Tuning a nanobody against RimM

The target is RimM, a factor that helps the small subunit of the bacterial ribosome mature. The binder is a nanobody, with three binding loops called CDR1, CDR2 and CDR3.

Target sequence: MSDLICVGSVAGSFGVRGEVRLKSFCAVPEDIEMYSPLTDESGTARYPIVLTRAIKNGFAAHLGGVETKEEADALKGLRLYTQRDRLPSLPDDEFYHTDLIGLEVFDTGGTLLGKVISVQNHGAADLLEIGGAGLKSPVLLPFTQAAVPTVDLEQRRIVADPPEGLF

Starting binder: QVQLVESGGGLVQAGGSLRLSCAASGSDFSFYQMGWYRQAPGKQREVVATSFEGLPPFYADSVKGRFTISRDNDKNTVDLQMNNLKPEDTADYYCRAIPQGTRHGPRKYWGQGTQVTVSS

Predicted starting complex, target first:
């Protein structure tokens, strides 16, 4: 019964016709559509979804039954869940630094941000140094569950939800 | 195994109408989210319309009021009625099915496509 796992969230409205800005935490971010319908944390509210286009750090998406900007805005912050057993695998929470180097890093909308070139530690927490993909200079991404919701060693991908302005 | 076959494409003058049909086989389609997508030359594939069980359909802004998606679960078909066609509707049209409730991950199913050309 409490076998739900968070696979994304609503970041706010997109446009004026009820689309939302959707963040995906799936290892392949566009796969979130294939778990439609998604639910709230209790599993009682159900949201069929369709992705309309990729945007910076997310997707524009239609949620079934959400037809106005006001309705979409009311869902800001909503976390979206699917049954754990629908997922092909669960990410590991523990990682060797050498396994992280070379992984491609995507935002929660599937846009490539770069690759992990090193893992640094400046006290209490690790930082991922991200380079390539047109970056002017390497970016230090905090290696926290909030900033890095997904690490997938089988697909060799990281999904990042970076702090505002970091990229 | 799910198979999707589109039909109904062709050449039509601007202002005309076409009805696309997607015949589906290999599963109980009542558990699928069904939609129509299109891809114009040199552009990315985009959603046109999506049918939801028990909810109003979704339509892209560019086709709203002109296109109607309909679904017949008894015949396992999903149709797209396209009225008042414009040259910018010229594209390959694809049927898409997203199975729901599938253990160990969903599958993506696409048809082979049917070409629609709208002349001015």
């Amino acid at each position: 019964m409490s076998d739900l796992i968070c696979v994304g969230s609503v970041a706010g409205s997109f446009g004026v016709r009820g689309e939302v800005r959707l963040k995906s935490f799936c290892a392949v971010p566009e796969d979130i559509e294939m778990y439609s319908p998604l639910t709230d944390e209790s599993g009682t509210a159900r949201y069929p979804i369709v992705l309309t286009r990729a945007i910076k750090n997310g997707f524009a998406a239609h949620l079934g039954g959400v037809e106005t900007k006001e309705e979409a805005d009311a869902l800001k912050g909503l976390r979206l869940y699917t049954q754990r057993d629908r997922l092909p695998s669960l990410p590991d929470d523990e990682f060797y630094h050498t396994d992280l180097i070379g992984l491609e890093v995507f935002d929660t909308g599937g846009t490539l941000l770069g690759k992990v070139i090193s893992v640094q530690n400046h006290g209490a927490a690790d930082l991922l140094e991200i380079g390539g993909a047109g970056l002017k200079s390497p970016v230090l991404l905090p290696f926290t569950q909030a900033a890095v919701p997904t690490v997938d060693l089988e697909q060799r991908r990281i999904v990042a939800d970076p702090p505002e302005g970091l990229f | 195994q799910v198979q999707l076959v589109e039909s109904g494409g062709g050449l039509v003058q601007a202002g005309g109408s076409l009805r696309l049909s997607c015949a589906a086989s290999g599963s109980d389609f009542s558990f699928y989210q069904m939609g129509w997508y299109r891809q114009a030359p040199g552009k990315q594939r985009e959603v046109v319309a999506t049918s939801f069980e028990g909810l109003p359909p979704f339509y892209a802004d560019s086709v709203k009021g002109r296109f109607t998606i309909s679904r017949d679960n008894d015949k396992n078909t999903v149709d797209l009625q396209m009225n008042n066609l414009k040259p910018e509707d010229t594209a390959d049209y694809y049927c898409r099915a997203i199975p729901q409730g599938t253990r160990h991950g969903p599958r993506k199913y696409w048809g082979q496509g049917t070409q629609v050309t709208v002349s001015s």

Numbering runs sequentially along each chain and follows no antibody scheme. The site on the target combines a largely nonpolar stretch from Pro48 to Thr52, the neighboring His62, a helical patch around Glu33 and Met34, and the region from Asp85 to Pro88. All structures and effects on binding here are computed estimates, and none has been measured. Each candidate is made from the running best, initially the starting binder, and compared with it.

1. The binder's Thr102, in CDR3, only grazes target Arg86. May I ask whether arginine in place of Thr102 is bad news for binding? No, it is predicted to be neither good nor bad. The arginine rests on target Pro88, but binder Gln33 loses its hydrogen bond to target Ser36. Gains and losses may cancel, and the starting binder stays.

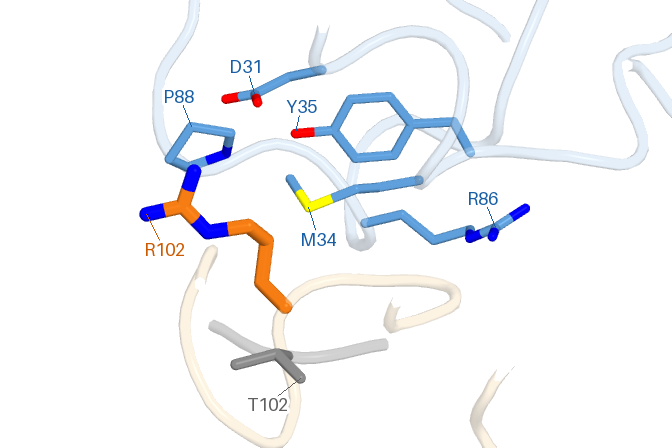
Arginine in place of Thr102 near target Arg86 and Pro88, with the old side chain gray, the new one orange and target residues blue. These views use one predicted model apiece and draw its polar contacts as dashes; some don't hold up in repeat predictions, and the text doesn't count them.

2. This candidate puts alanine in place of Gln33, leucine in place of Phe52 and glycine in place of Leu55. The glutamine hydrogen-bonds to target Ser36 and the Ile49 backbone, while the other two cover target Pro48, Val50, His62 and Gly64. Could you tell me whether this damages the interface? Yes, predicted binding suffers greatly, and no reliable pose emerges. Shrinking three contacting side chains probably removes too much, so the candidate is dropped.

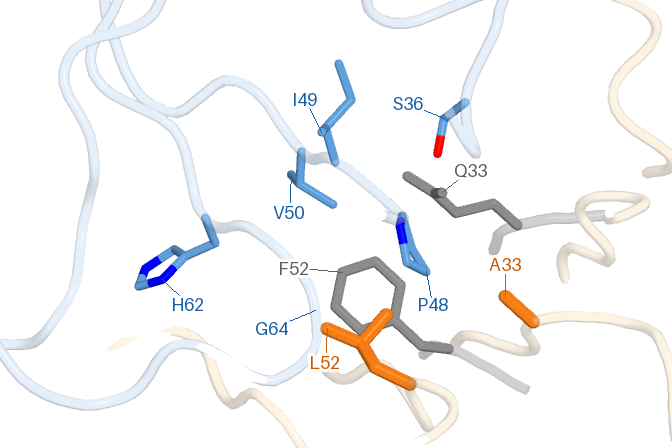
Leucine in place of Phe52 and alanine in place of Gln33, with target Ser36, Pro48, Ile49 and Val50.

3. Here tyrosine goes in place of each of Phe58, Thr102 and His104. The first lies on target Val50, Thr52 and His62, and the others brush the Arg86 region. Does this variant outperform the running best? Yes, it is predicted to, and all three substitutions carry forward. In a shifted pose, Tyr58 keeps target Val50 and His62, while Tyr102 meets target Leu87 and Pro88 and forms a backbone hydrogen bond with Arg86. Tyr104 has no lasting contact. A firmer CDR3 grip may explain the gain, though no substitution is isolated.

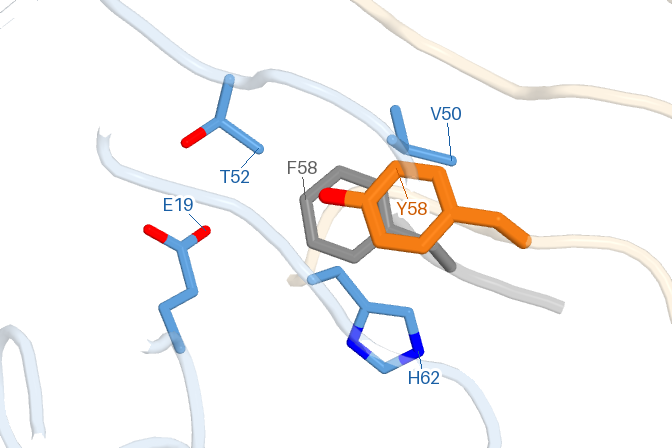
Tyrosine in place of Phe58, with target Val50, Thr52 and His62.

4. The binder's Gly101 now makes a backbone hydrogen bond with target Met34. Is tyrosine in place of Gly101 bad news? Yes, the prediction is far worse and yields no trustworthy pose. The loop may lack room for a ring or need glycine's flexibility, so glycine stays.

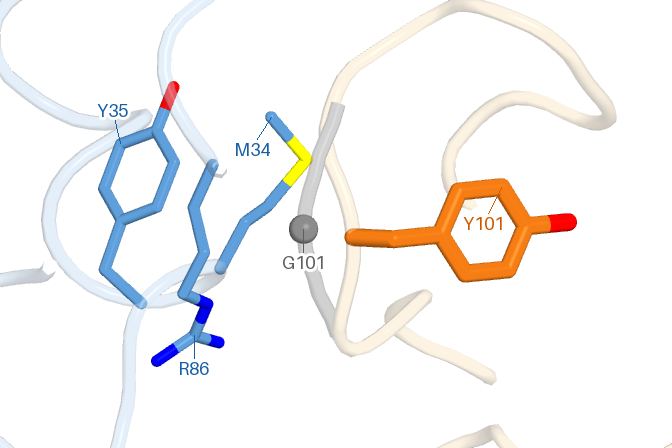
Tyrosine in place of Gly101, with target Met34, Tyr35 and Arg86.

5. Next come phenylalanine in place of Tyr32, asparagine in place of Thr50, phenylalanine in place of Leu55 and proline in place of Arg103. Tyr32 has no stable contact, Thr50 and Arg103 skim target Val50 and Asp85 respectively, and Leu55 lies on target Pro37 and Pro48. Does this set damage the interface? No, it likely benefits binding in the model and becomes the running best. Phe55 adds target Arg46 to both prolines, Asn50 settles against target Val50, and Pro103 meets target Met34. Phe32 remains unengaged. Broader packing is a plausible reason, with credit belonging to the set.

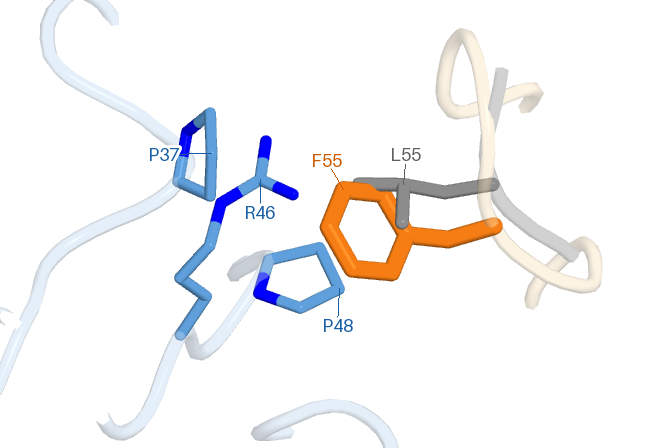
Phenylalanine in place of Leu55, with target Pro37, Arg46 and Pro48.

6. Consider tryptophan in place of Tyr58, tyrosine in place of Arg96, phenylalanine in place of Tyr102 and proline in place of Arg107. Tyr58 covers target Val50 and His62, the arginines form salt bridges with target Glu33 and Asp31 respectively, and Tyr102 engages target Arg86, Pro88 and Gln155. Does this variant beat the running best? No, it is predicted to fall far short, without a credible pose, and is discarded. Losing both charge pairs with the acidic patch is one possible cause.

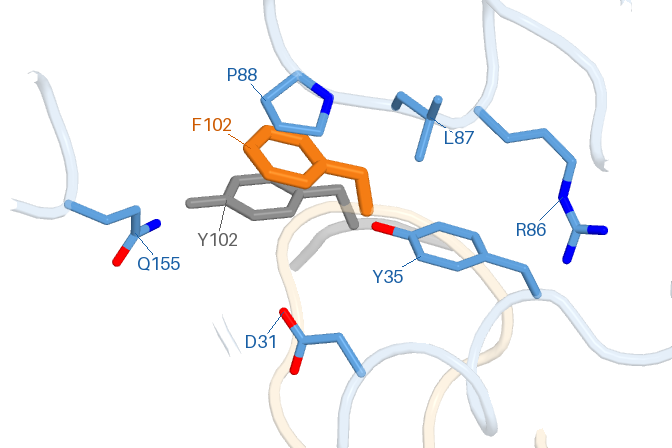
Phenylalanine in place of Tyr102, with target Arg86, Pro88 and Gln155.

7. The binder's Phe55 spans target Pro37, Arg46 and Pro48. Might valine in place of Phe55 be bad news? Yes, predicted binding drops sharply, so phenylalanine stays. Valine touches only target Gly64, the pose moves, and CDR3 loses its backbone hydrogen bonds to target Met34 and Arg86. Valine seems too short for a surface that both leucine and phenylalanine reach.

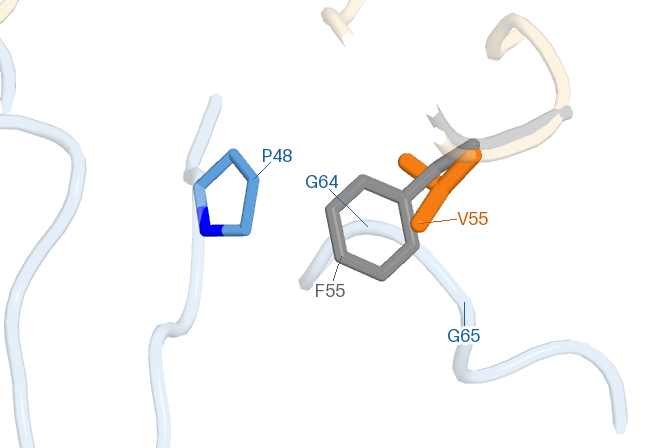
Valine in place of Phe55, with target Pro48, Gly64 and Gly65.

8. This candidate has glutamine in place of Asn50, methionine in place of Phe52, isoleucine in place of Tyr102 and serine in place of Arg107. The first two positions press on the target's Pro48 to Val50 stretch, Tyr102 holds target Arg86 and Pro88, and Arg107 pairs with target Asp31. Would you say the interface is harmed? Yes, modelled binding suffers badly and no dependable pose appears. Giving up two rings and a salt bridge may be too costly, and nothing is kept.

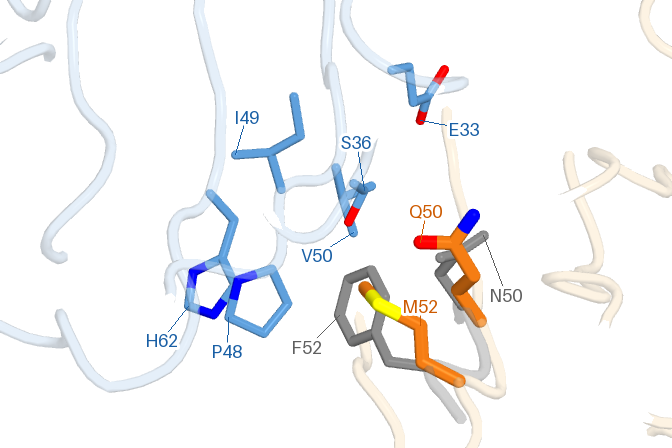
Methionine in place of Phe52 and glutamine in place of Asn50, with target Pro48, Ile49 and Val50.

9. Now take glutamate in place of Phe52, leucine in place of Phe55, phenylalanine in place of Tyr102 and arginine in place of Pro103. The two CDR2 rings flank target Pro48, Tyr102 meets target Arg86 and Pro88, and Pro103 touches target Met34. Does this outperform the running best? No, it is predicted to do much worse, with the pose unresolved, and is set aside. Leu55 and Arg103 were tolerated earlier, so a charge against target Val50 is a natural, unproven suspect.

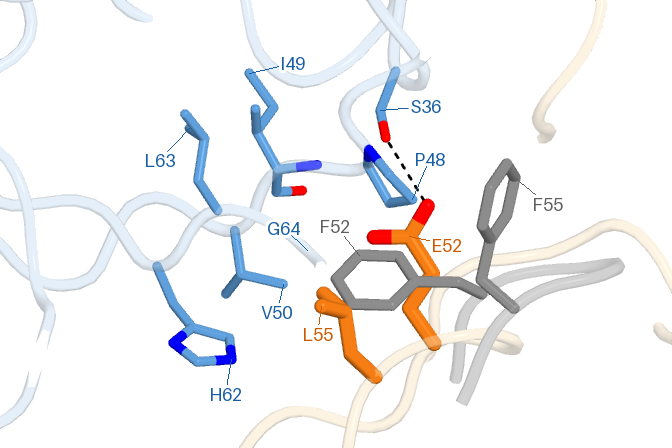
Glutamate in place of Phe52 and leucine in place of Phe55, with target Pro48, Val50 and His62.

10. The binder's Gly105, in CDR3, makes no lasting contact. Is aspartate in place of Gly105 bad news? No, the prediction is good news, and this becomes the running best. Asp105 also stays off the target, but the pose shifts and binder Phe32 lands on target Ser36, Pro37 and Pro48, while Phe55 leaves Pro37. The effect looks indirect, perhaps through the loop's shape.

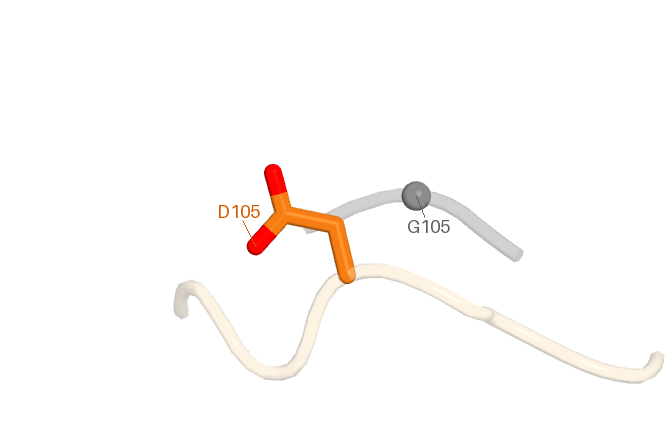
Aspartate in place of Gly105, with no target residue close enough to draw.

11. This candidate brings isoleucine in place of Phe52, leucine in place of Ile98, alanine in place of Gly101 and arginine in place of Pro106. Phe52 covers target Pro48, Val50 and His62, Ile98 and Pro106 lie on target Met34, and Gly101 grazes target Arg86. Can you tell whether the interface suffers? Yes, heavily in the prediction, and the candidate is dropped. Ile52 retains only Pro48, and the shifted pose lifts binder Phe32 away. A new salt bridge from Arg106 to target Asp31 apparently cannot repay the lost packing.

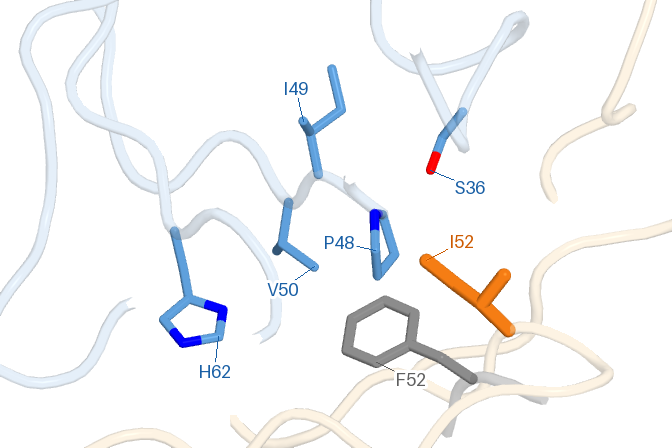
Isoleucine in place of Phe52, with target Pro48, Val50 and His62.

12. Consider histidine in place of Phe55, methionine in place of Tyr58 and tryptophan in place of Tyr104. Phe55 now touches target Arg46, Pro48 and Gly64, Tyr58 covers target Val50 and His62, and Tyr104 skims target Arg86 and Pro88. Does this variant do better? No, it is expected to bind far less well and is not kept. His55 retains only Pro48 and Met58 only His62. Trp104 settles on Pro88, but thinner CDR2 coverage probably outweighs that.

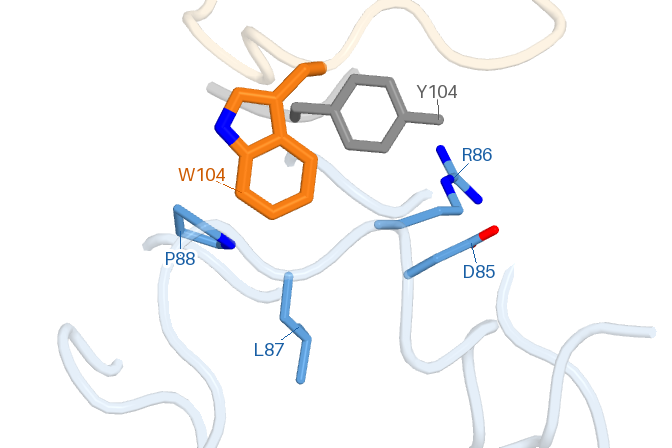
Tryptophan in place of Tyr104, with target Arg86, Leu87 and Pro88.

13. Next are glutamate in place of Phe32, tyrosine in place of Phe52, glutamine in place of Arg96 and aspartate in place of Pro99. The rings together cover target Ser36, Pro37, Pro48, Val50 and His62, Arg96 pairs with target Glu33, and Pro99 brushes target Arg86. Is this bad news? Yes, predicted binding is much weaker, so the running best stands. Glu32 only grazes target Arg46, Tyr52 keeps just Pro48, Gln96 cannot form the salt bridge, and Asp99 is unengaged. Lost packing and charge pairing could both contribute.

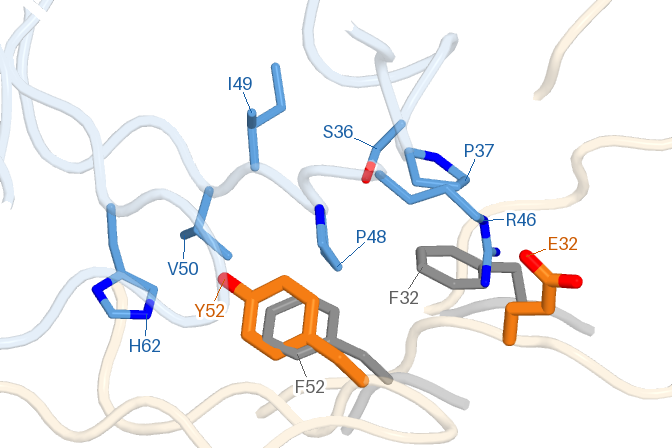
Tyrosine in place of Phe52 and glutamate in place of Phe32, with target Pro37, Pro48 and Val50.

14. The binder's Asp28, in CDR1, has no stable contact. Could you say whether threonine in place of Asp28 damages the interface? No, predicted binding holds about level, and the running best is unchanged. Thr28 also stays clear, although binder Tyr102 slips off target Asp85. The position probably lies outside the interface.

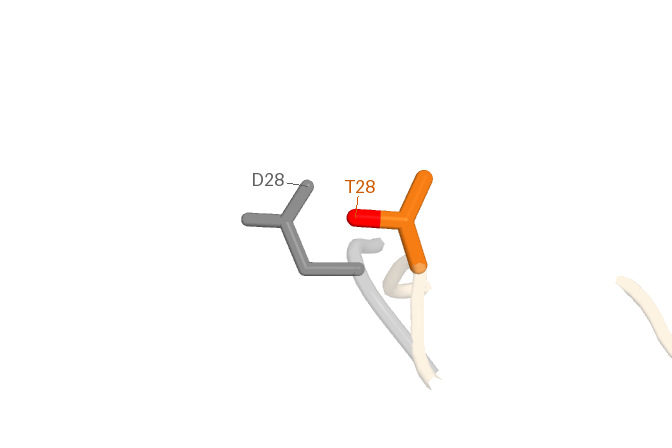
Threonine in place of Asp28, with no target residue close enough to draw.

15. This candidate places aspartate in place of Asn50, arginine in place of Phe55, isoleucine in place of Tyr58 and arginine in place of Pro103. Asn50 and Tyr58 share target Val50, Phe55 lies on target Arg46, Pro48 and Gly64, and Pro103 skims target Arg86. Does it outperform the running best? No, it is predicted to trail far behind, with no convincing pose, and is discarded. Charges probably suit this largely nonpolar surface poorly, and Arg55 might repel target Arg46.

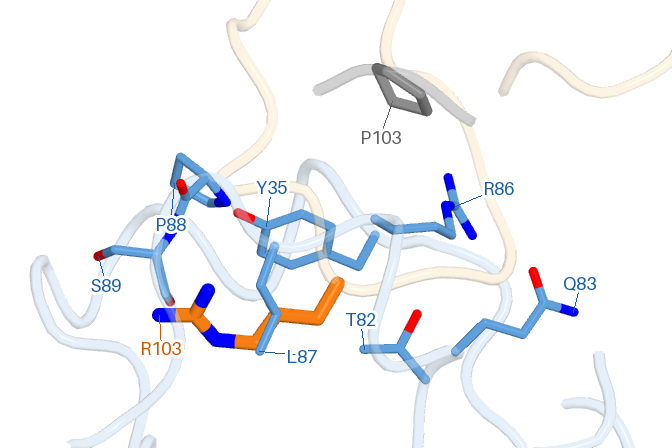
Arginine in place of Pro103, with target Arg86, Leu87 and Pro88.

16. Take proline in place of Phe32, serine in place of Pro99, arginine in place of Gly101 and isoleucine in place of Tyr102. Phe32 rests on target Ser36, Pro37 and Pro48, Tyr102 on target Asp85 and Arg86, and the other two brush Arg86. Are these bad news? Yes, the prediction is worse, and they are dropped. None of the new residues holds a contact, and in the shifted pose binder Gln33 loses its hydrogen bonds to target Ser36 and Ile49. Removing two contacting rings may be responsible.

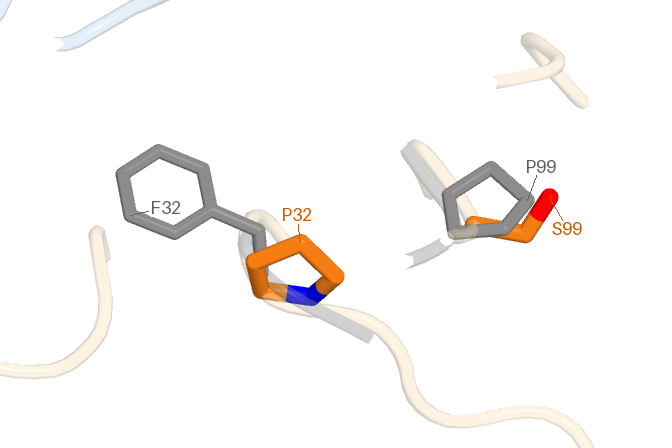
Proline in place of Phe32 and serine in place of Pro99, with no target residue close enough to draw.

17. Here we have phenylalanine in place of Tyr58, lysine in place of Arg96, glutamine in place of Pro99 and valine in place of Gly101. Tyr58 covers target Val50 and His62, Arg96 pairs with target Glu33, and the other two graze target Arg86. Does this damage the interface? Yes, computed binding suffers greatly, and the candidate is not kept. Phe58 packs well and Lys96 preserves the salt bridge, while Gln99 and Val101 stay unengaged. However, binder Tyr37 loses its hydrogen bond to target Glu33 and Tyr102 leaves target Asp85 and Arg86, which hints at a disturbed CDR3.

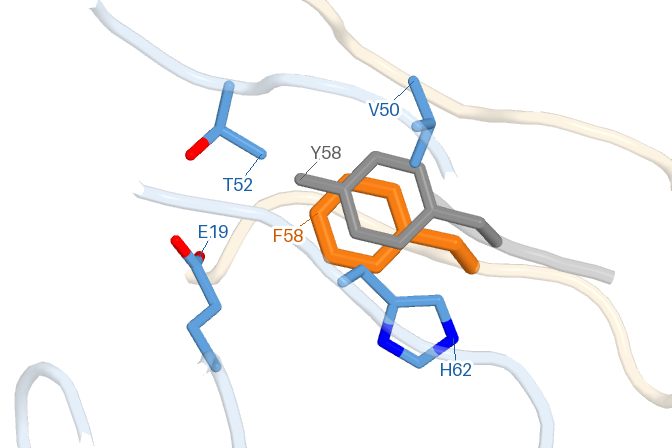
Phenylalanine in place of Tyr58, with target Val50, Thr52 and His62.

The overall best is candidate 10, which combines the substitutions of candidates 3, 5 and 10. It is predicted to bind far better than the starting binder, with a confidently modelled interface.

Final binder: QVQLVESGGGLVQAGGSLRLSCAASGSDFSFFQMGWYRQAPGKQREVVANSFEGFPPYYADSVKGRFTISRDNDKNTVDLQMNNLKPEDTADYYCRAIPQGYPYDPRKYWGQGTQVTVSS

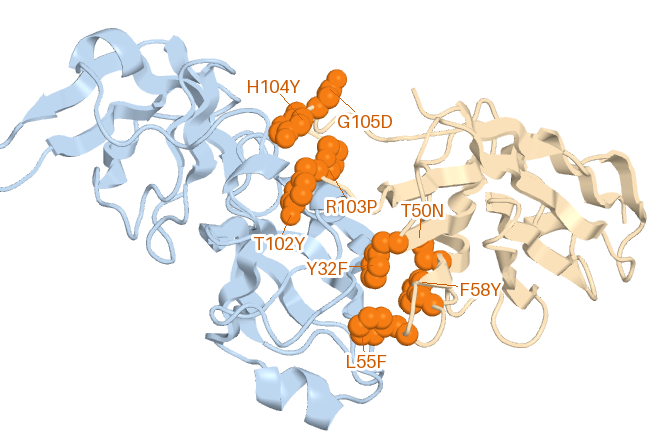
The final complex, with the target pale blue, the binder pale orange and side chains that differ from the start as orange spheres.

The predictions favor aromatic coverage of the target's Pro37, Pro48, Val50 and His62, supplied by binder Phe32, Phe52, Phe55 and Tyr58 and supported by Val47 and Asn50. Position 55 appears to need a long, hydrophobic side chain. The evidence for the other rings comes from combined substitutions and is less certain.

Around that core, the favored binder meets target Glu33 with Arg96 and Tyr37, target Arg17 with Asp61, and target Ser36 and the Ile49 backbone with Gln33. Its nonpolar Ile98 and Pro106 cover target Met34, and Tyr102 lies on target Asp85 and Arg86. CDR3 shape seems to matter too, with glycine favored at 101 and aspartate at 105. The predictions argue against bulk at binder position 101, short or charged side chains in place of the CDR2 rings, and trading established packing for a new contact at the edge.